Fitting a minibinder to an archaeal Tfx domain protein

A surface that mixes oily and charged groups poses a double problem: a binder must cover the first without burying the second unpaired. The site on this target, an archaeal DNA binding protein Tfx C-terminal domain-containing protein, was such a surface, with aromatic rings, acids and an arginine spread over helices beside a largely polar loop. Every structure and effect described here was computed rather than measured.

Target sequence: MVATENTVLTDRQVEVLELRQQGYTQREVADRLGTTDSNVSAVERAARANIEKAERTLELVATLRASVQFTAPAGESFDDLVDEVYARSDEAGVTVAYPRPKLYSVLYEELSAAASQNQLAVPVKVGVSTDGDVTVHVAESPDGGDDAPGSDSTSSE

Starting binder, 74 residues: SNSNMSKEEDKRVEEFVDYFWKNREKYLKEPESEWTWEDLLTIFKYRFLFSGLPEENLEEAIRRLRKRYEEFLQ

Predicted starting complex, target first:
Amino acid sequence: MVATENTVLTDRQVEVLELRQQGYTQREVADRLGTTDSNVSAVERAARANIEKAERTLELVATLRASVQFTAPAGESFDDLVDEVYARSDEAGVTVAYPRPKLYSVLYEELSAAASQNQLAVPVKVGVSTDGDVTVHVAESPDGGDDAPGSDSTSSE
Amino acid sequence: SNSNMSKEEDKRVEEFVDYFWKNREKYLKEPESEWTWEDLLTIFKYRFLFSGLPEENLEEAIRRLRKRYEEFLQ
Repeated sequence: MVATENTVLTDRQVEVLELRQQGYTQREVADRLGTTDSNVSAVERAARANIEKAERTLELVATLRASVQFTAPAGESFDDLVDEVYARSDEAGVTVAYPRPKLYSVLYEELSAAASQNQLAVPVKVGVSTDGDVTVHVAESPDGGDDAPGSDSTSSE
Repeated sequence: SNSNMSKEEDKRVEEFVDYFWKNREKYLKEPESEWTWEDLLTIFKYRFLFSGLPEENLEEAIRRLRKRYEEFLQ
């Protein structure tokens, strides 16, 4: 039994998640807990939503604690972004936790959907922790992406 | 390979590889005695994937880069 006190999960949510982790279907979980498939499904959805919210909260806290924070504008080249991470970290007395080849790998994996033709397609917020770990955050457009600057080339031609 | 690389694509790949090789020290920011083939290849692969060149041409691009690297070691 996992203690849920002072967590974002209820005892019921944890019971469902543990049984699902053991390989039981939602129907089998419902049978074991004396409830319905639909109730188990609802409890599982609520549990997953709580977990996602907690993960987003932890990401936000990491950004708030970053020793180095800056925004890279749309149109900045990928190579210039790498250079800026090191330059800003040096100015702040922070050692980036990995060498340049690894930083390229990290940034590519985080930014592959937000970059085109070796340039950022949208503004990107960058954080470097005191431990030198690099995180990036792509701001979502509040209007569903109609804030398309000319960097996207307005044409799919 | 199953690549139907046109003359234009072949030229673009060669230009990409040549430009990367001539500028390799800028990307690593280290003396050449401090980096390895694996370091160079890692940066090369990600720059290629960001470049807009057809992904199926990556293996050939790597082959051309490796040839330059091996000649350099001689």

The starting binder met the target mainly through its second helix, with further contacts from the first helix and the loop after it. Each step made one or more swaps in the best design so far, called the reference, and was compared with it.

The first step changed binder Tyr46 to Asp. This second-helix tyrosine had rested against the target's Ser105 and Tyr108. The swap was predicted to diminish binding and was dropped. No reliable placement emerged for the variant, but a short, charged side chain probably could not replace a broad ring against target Tyr108.

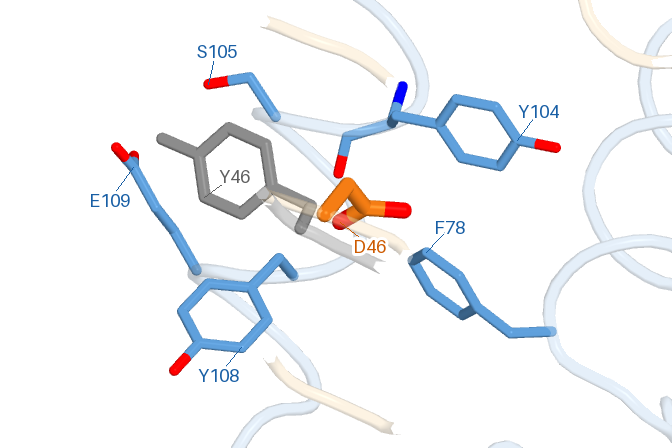
Tyr46 to Asp, overlaid on the reference pose near target Ser105 and Tyr108, with the old side chain gray, the new one orange and target residues blue. Only one of the repeated predictions is pictured each time, with dashes for its possible hydrogen bonds; the text follows the consensus of the predictions, so the two can differ.

Next came Tyr27 to Leu in the binder's first helix, where the tyrosine's backbone had hydrogen bonded to target Arg100. This was predicted to boost binding greatly, and the variant became the reference. Leu27 now lay against target Asp79. Binder Lys29 gained a salt bridge to target Asp83, while binder Phe50 reached target Gln119 and lost a backbone hydrogen bond to Gln117. Such scattered changes suggested that the smaller side chain let the whole binder settle differently.

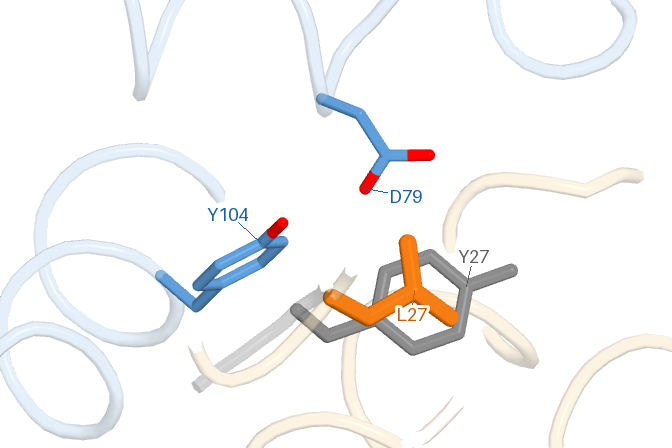
Tyr27 to Leu, with target Asp79 and Tyr104.

Binder Ile43, in the second helix, touched the target's Arg100, Pro101 and Tyr104. Changing Ile43 to Val was predicted to diminish binding, so isoleucine stayed. Valine kept the contacts with Pro101 and Tyr104 but no longer reached Arg100. Being one carbon shorter, it probably filled this space less snugly.

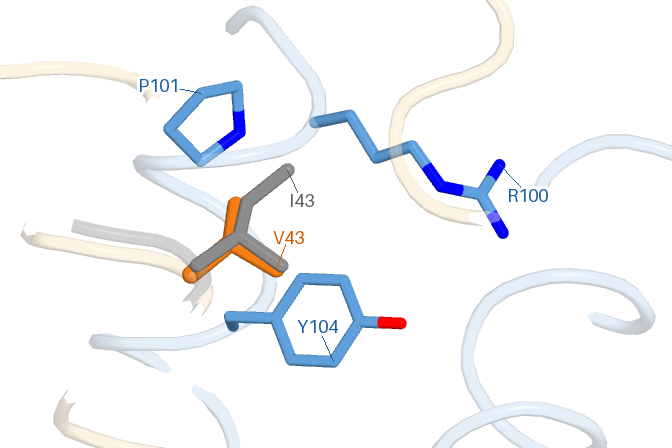
Ile43 to Val, with target Arg100, Pro101 and Tyr104.

One helical turn along, binder Arg47 formed a salt bridge with target Asp79 and leaned on Tyr104. With Arg47 to His, predicted binding diminished sharply, and arginine was retained. The variant's position on the target was uncertain. Histidine is shorter and mostly uncharged at neutral pH, so it probably could not maintain the ion pair.

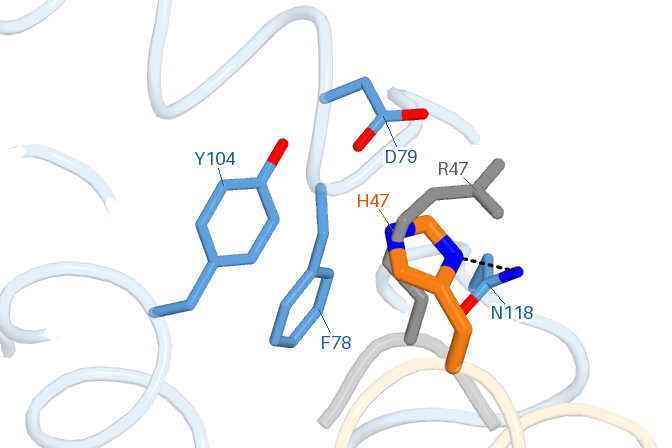
Arg47 to His, with target Phe78, Asp79 and Tyr104.

The following swap was Phe50 to Tyr, also in the binder's second helix. The phenylalanine nestled among target Phe78, Tyr108, Leu111, Ala115, Asn118 and Gln119, and its backbone hydrogen bonded to that of Asn118. The change was predicted to diminish binding greatly and was discarded. No dependable pose remained, but the added hydroxyl may have found neither room nor a partner in this largely oily pocket.

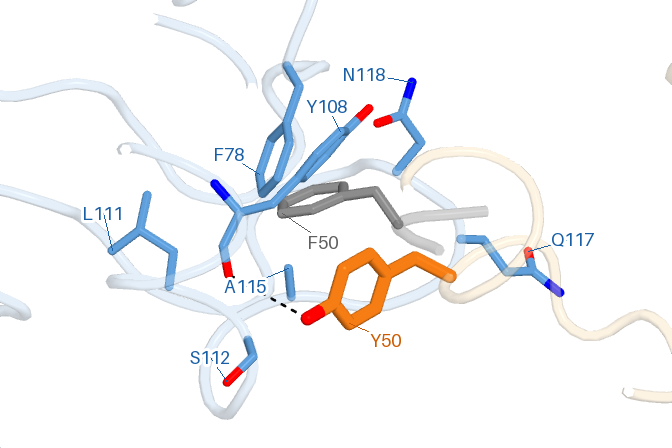
Phe50 to Tyr, with target Phe78, Tyr108, Leu111 and Ala115.

Phe50 to Arg replaced the same binder ring, held between the target's aromatic residues and its loop. Predicted binding diminished steeply, and the reference stood. The variant could not be placed with confidence. Burying a positive charge among nonpolar groups would probably cost more than arginine's long stem could repay.

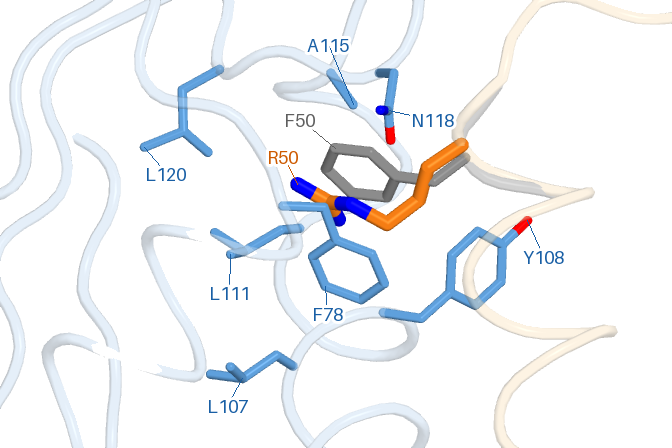
Phe50 to Arg, overlaid on the reference pose near target Phe78, Tyr108 and Leu111.

One step combined Asp39 to Met, Tyr46 to Val, Arg47 to Val and Ser51 to Asn along the binder's second helix. On the target, Asp39 had touched Pro101; Tyr46 had covered Tyr104, Ser105 and Tyr108; Arg47 had met Asp79 and Tyr104; and Ser51 had grazed Gln117 and Asn118. Together the swaps were predicted to diminish binding greatly, and none was kept. No trustworthy pose resulted. Losing both a ring and a salt bridge was a plausible cause, though the effects could not be separated.

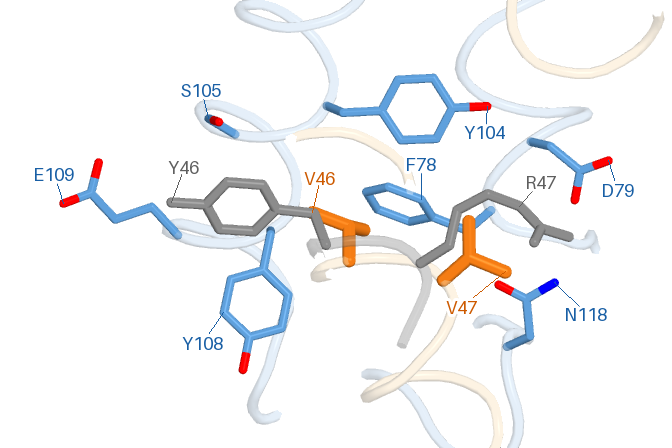
Tyr46 to Val and Arg47 to Val, with target Asp79, Tyr104 and Tyr108.

Another set on that helix comprised Thr42 to Leu, Ile43 to Val, Leu49 to Ala and Phe50 to Ile. Binder Thr42 and Ile43 had shared target Pro101, Leu49 had lain on target Tyr108, and Phe50 had filled the pocket. The set was predicted to diminish binding severely and was abandoned. Its placement was unresolved, but three of the swaps shrank nonpolar side chains, which may have left too little surface in contact.

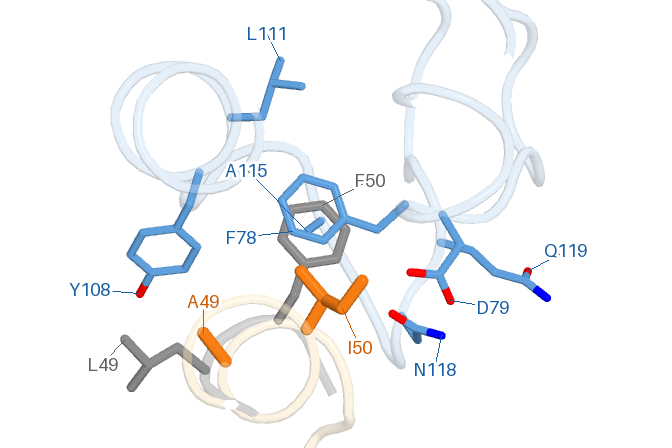
Phe50 to Ile and Leu49 to Ala, overlaid on the reference pose near target Phe78, Tyr108 and Leu111.

Lys29 to Asp, Leu49 to Tyr, Phe50 to Val and Glu55 to Met were then made together. Lys29, in a binder loop, had paired with target Asp83 and touched Arg100. Binder Leu49 and Phe50 had both met target Tyr108, which Glu55 in the third helix only brushed. Binding was predicted to diminish greatly, leaving the reference unchanged. With no credible pose, an underfilled pocket and an acid facing target Asp83 were only possible explanations.

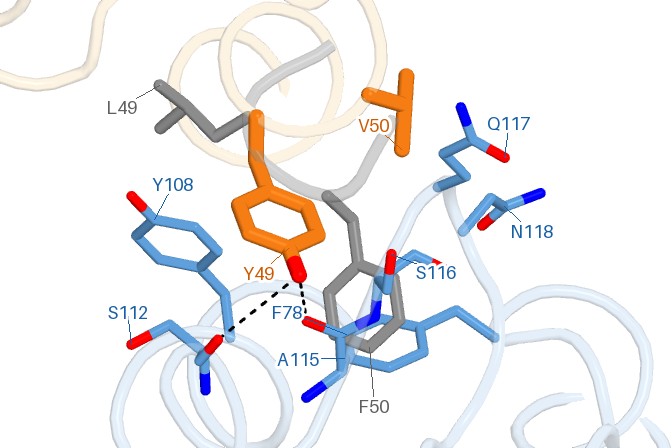
Phe50 to Val and Leu49 to Tyr, with target Phe78, Tyr108 and Ala115.

The next group was Leu27 to Asp, Lys29 to Tyr, Asp39 to Leu and Ile43 to Trp. These binder residues had contacted the target's Asp79, Asp83, Arg100, Pro101 and Tyr104 between them. The combination was predicted to diminish binding heavily and was not carried forward. It gave no convincing arrangement. Repulsion between binder Asp27 and target Asp79, or crowding by the tryptophan, may have contributed.

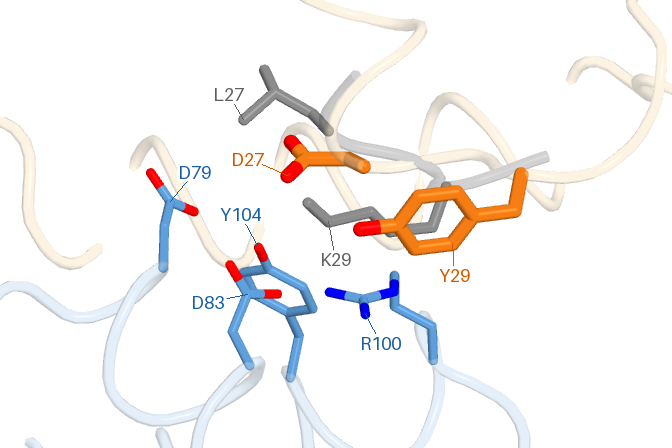
Lys29 to Tyr and Leu27 to Asp, overlaid on the reference pose near target Asp79, Asp83 and Arg100.

Lys29 to Arg altered only the binder loop residue that bridged to target Asp83 and lay against Arg100. Predicted binding diminished, and lysine stayed. The arginine still touched target Arg100, bringing like charges close, but the salt bridge was gone, and binder Phe50 lost contact with target Gln119. Keeping the charge apparently did not preserve the geometry.

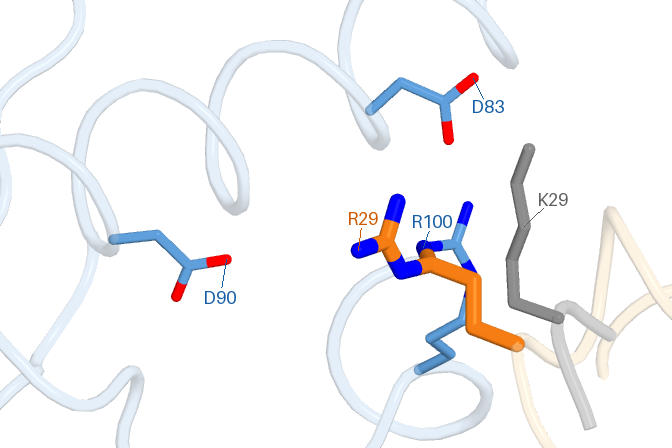
Lys29 to Arg, with target Asp83 and Arg100.

Phe50 to Asp returned to the binder ring enclosed by target Phe78, Tyr108 and Leu111. It was predicted to diminish binding greatly and was set aside. No pose could be trusted. Aspartate would probably leave much of the pocket empty while stripping water from a charge.

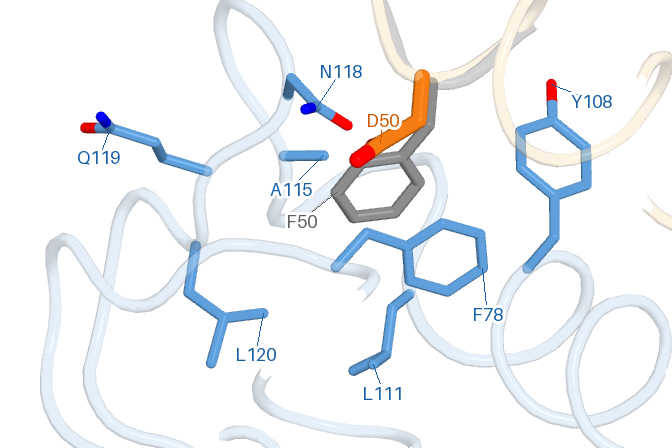
Phe50 to Asp, overlaid on the reference pose near target Phe78, Tyr108 and Leu111.

Phe50 to Met was tried in that same pocket. This swap was predicted to diminish binding, though less than the other replacements there, and phenylalanine remained. Methionine still touched target Phe78, Tyr108 and Ala115 and made backbone hydrogen bonds to Gln117 and Asn118, but it no longer packed against Leu111, Asn118 or Gln119. A flexible, oily chain seemed to suit the pocket's chemistry without filling it as a flat ring did.

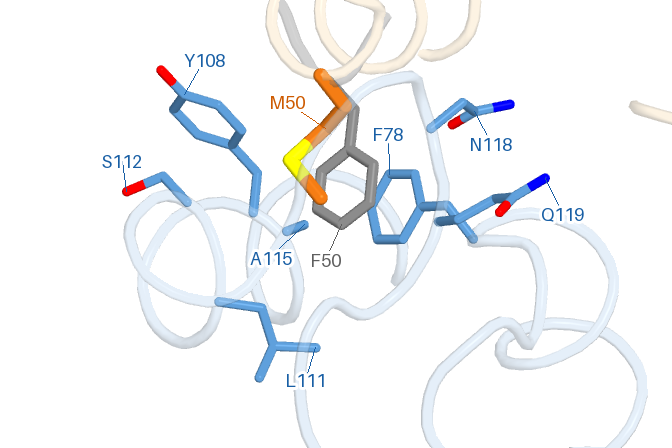
Phe50 to Met, with target Phe78, Tyr108, Leu111 and Ala115.

A further step joined Lys29 to Gln, Tyr46 to Lys, Leu49 to Ala and Glu55 to Lys. Binder Lys29 had paired with target Asp83, while Tyr46, Leu49 and, faintly, Glu55 had touched target Tyr108. Predicted binding diminished greatly, and all were dropped. The binder's location became uncertain. Uncovering Tyr108 was one possible cause, although no single swap could be blamed.

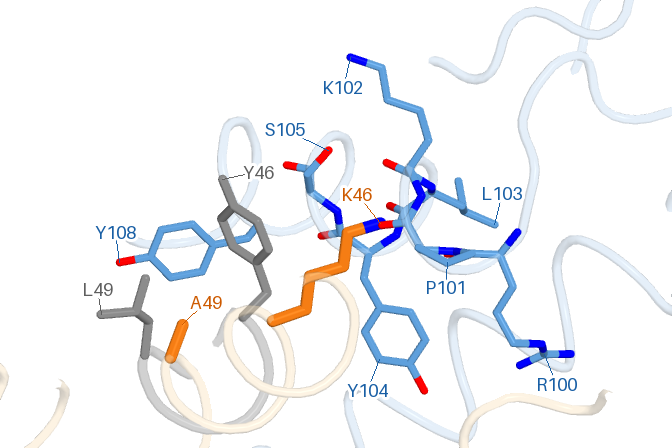
Tyr46 to Lys and Leu49 to Ala, overlaid on the reference pose near target Tyr104, Ser105 and Tyr108.

Then came Glu14 to Gln, Phe20 to Thr, Lys26 to Arg and Ser51 to Ala. The first three positions, in the binder's first helix, had no lasting contact with the target, and Ser51 only skimmed target Gln117 and Asn118. The group was predicted to boost binding greatly and became the reference. The new side chains were just as peripheral. Binder Arg47 gained contact with target Phe78, while Lys29 lost its bridge to target Asp83 and Ile43 lost touch with target Arg100. These contacts did not explain the gain. A change in the binder's own fold was possible, and no individual swap could be credited.

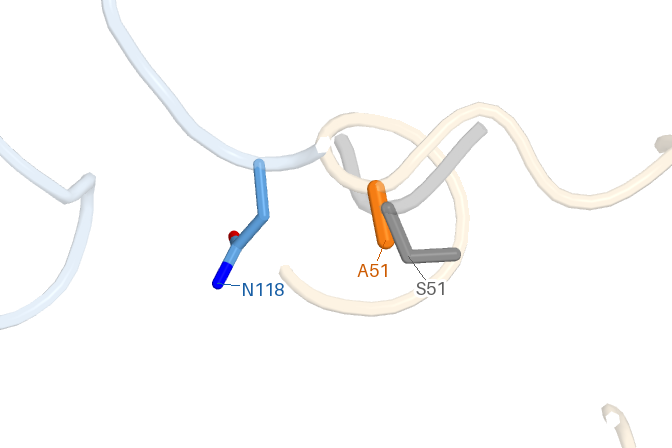
Ser51 to Ala, with target Asn118.

Ala51 to Gly removed the binder methyl group that lightly touched target Gln117 and Asn118. The swap was predicted to diminish binding sharply, so alanine was kept. No firm pose was found. Since so little contact was at stake, the flexibility of glycine may have loosened the helix right beside binder Phe50.

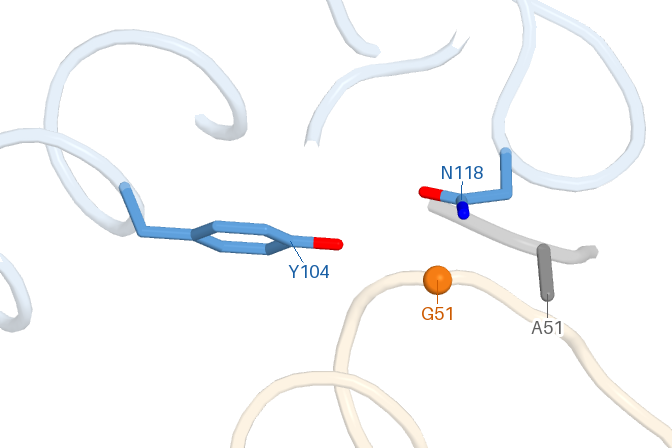
Ala51 to Gly, with target Tyr104 and Asn118.

The best design overall carried Tyr27 to Leu together with Glu14 to Gln, Phe20 to Thr, Lys26 to Arg and Ser51 to Ala. It was predicted to bind far better than the starting binder, with a confidently modelled interface.

Final binder: SNSNMSKEEDKRVQEFVDYTWKNRERLLKEPESEWTWEDLLTIFKYRFLFAGLPEENLEEAIRRLRKRYEEFLQ

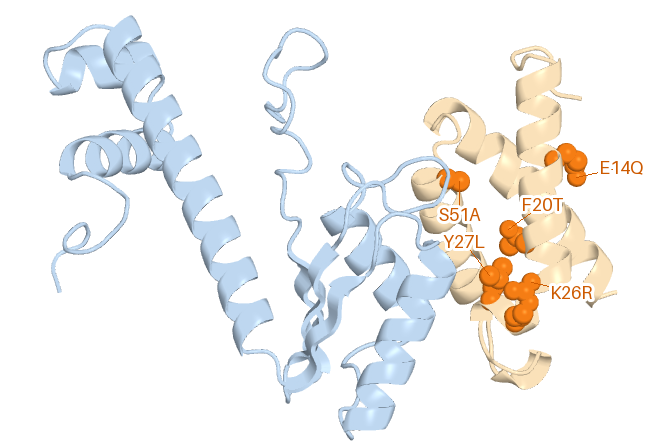
The final complex, with the target pale blue, the binder pale orange and side chains that differ from the start as orange spheres.

For this target, the predictions favored an interface carried by the binder's second helix. They favored phenylalanine at 50 in the pocket of target Phe78, Tyr108 and Leu111, tyrosine at 46 across Tyr104, Ser105 and Tyr108, arginine at 47 paired with Asp79, and isoleucine at 43 against Pro101 and Tyr104. Binder Asp39, Thr42 and Leu49 completed this face but were never changed alone. Nearby, leucine was preferred to tyrosine at 27 and lysine to arginine at 29, although in the final design Leu27 made a backbone hydrogen bond to target Arg100 and Lys29 sat near that like charge without its salt bridge. The predictions argued against charge or a hydroxyl at binder position 50, shorter side chains at 43, 46 and 47, and glycine at 51.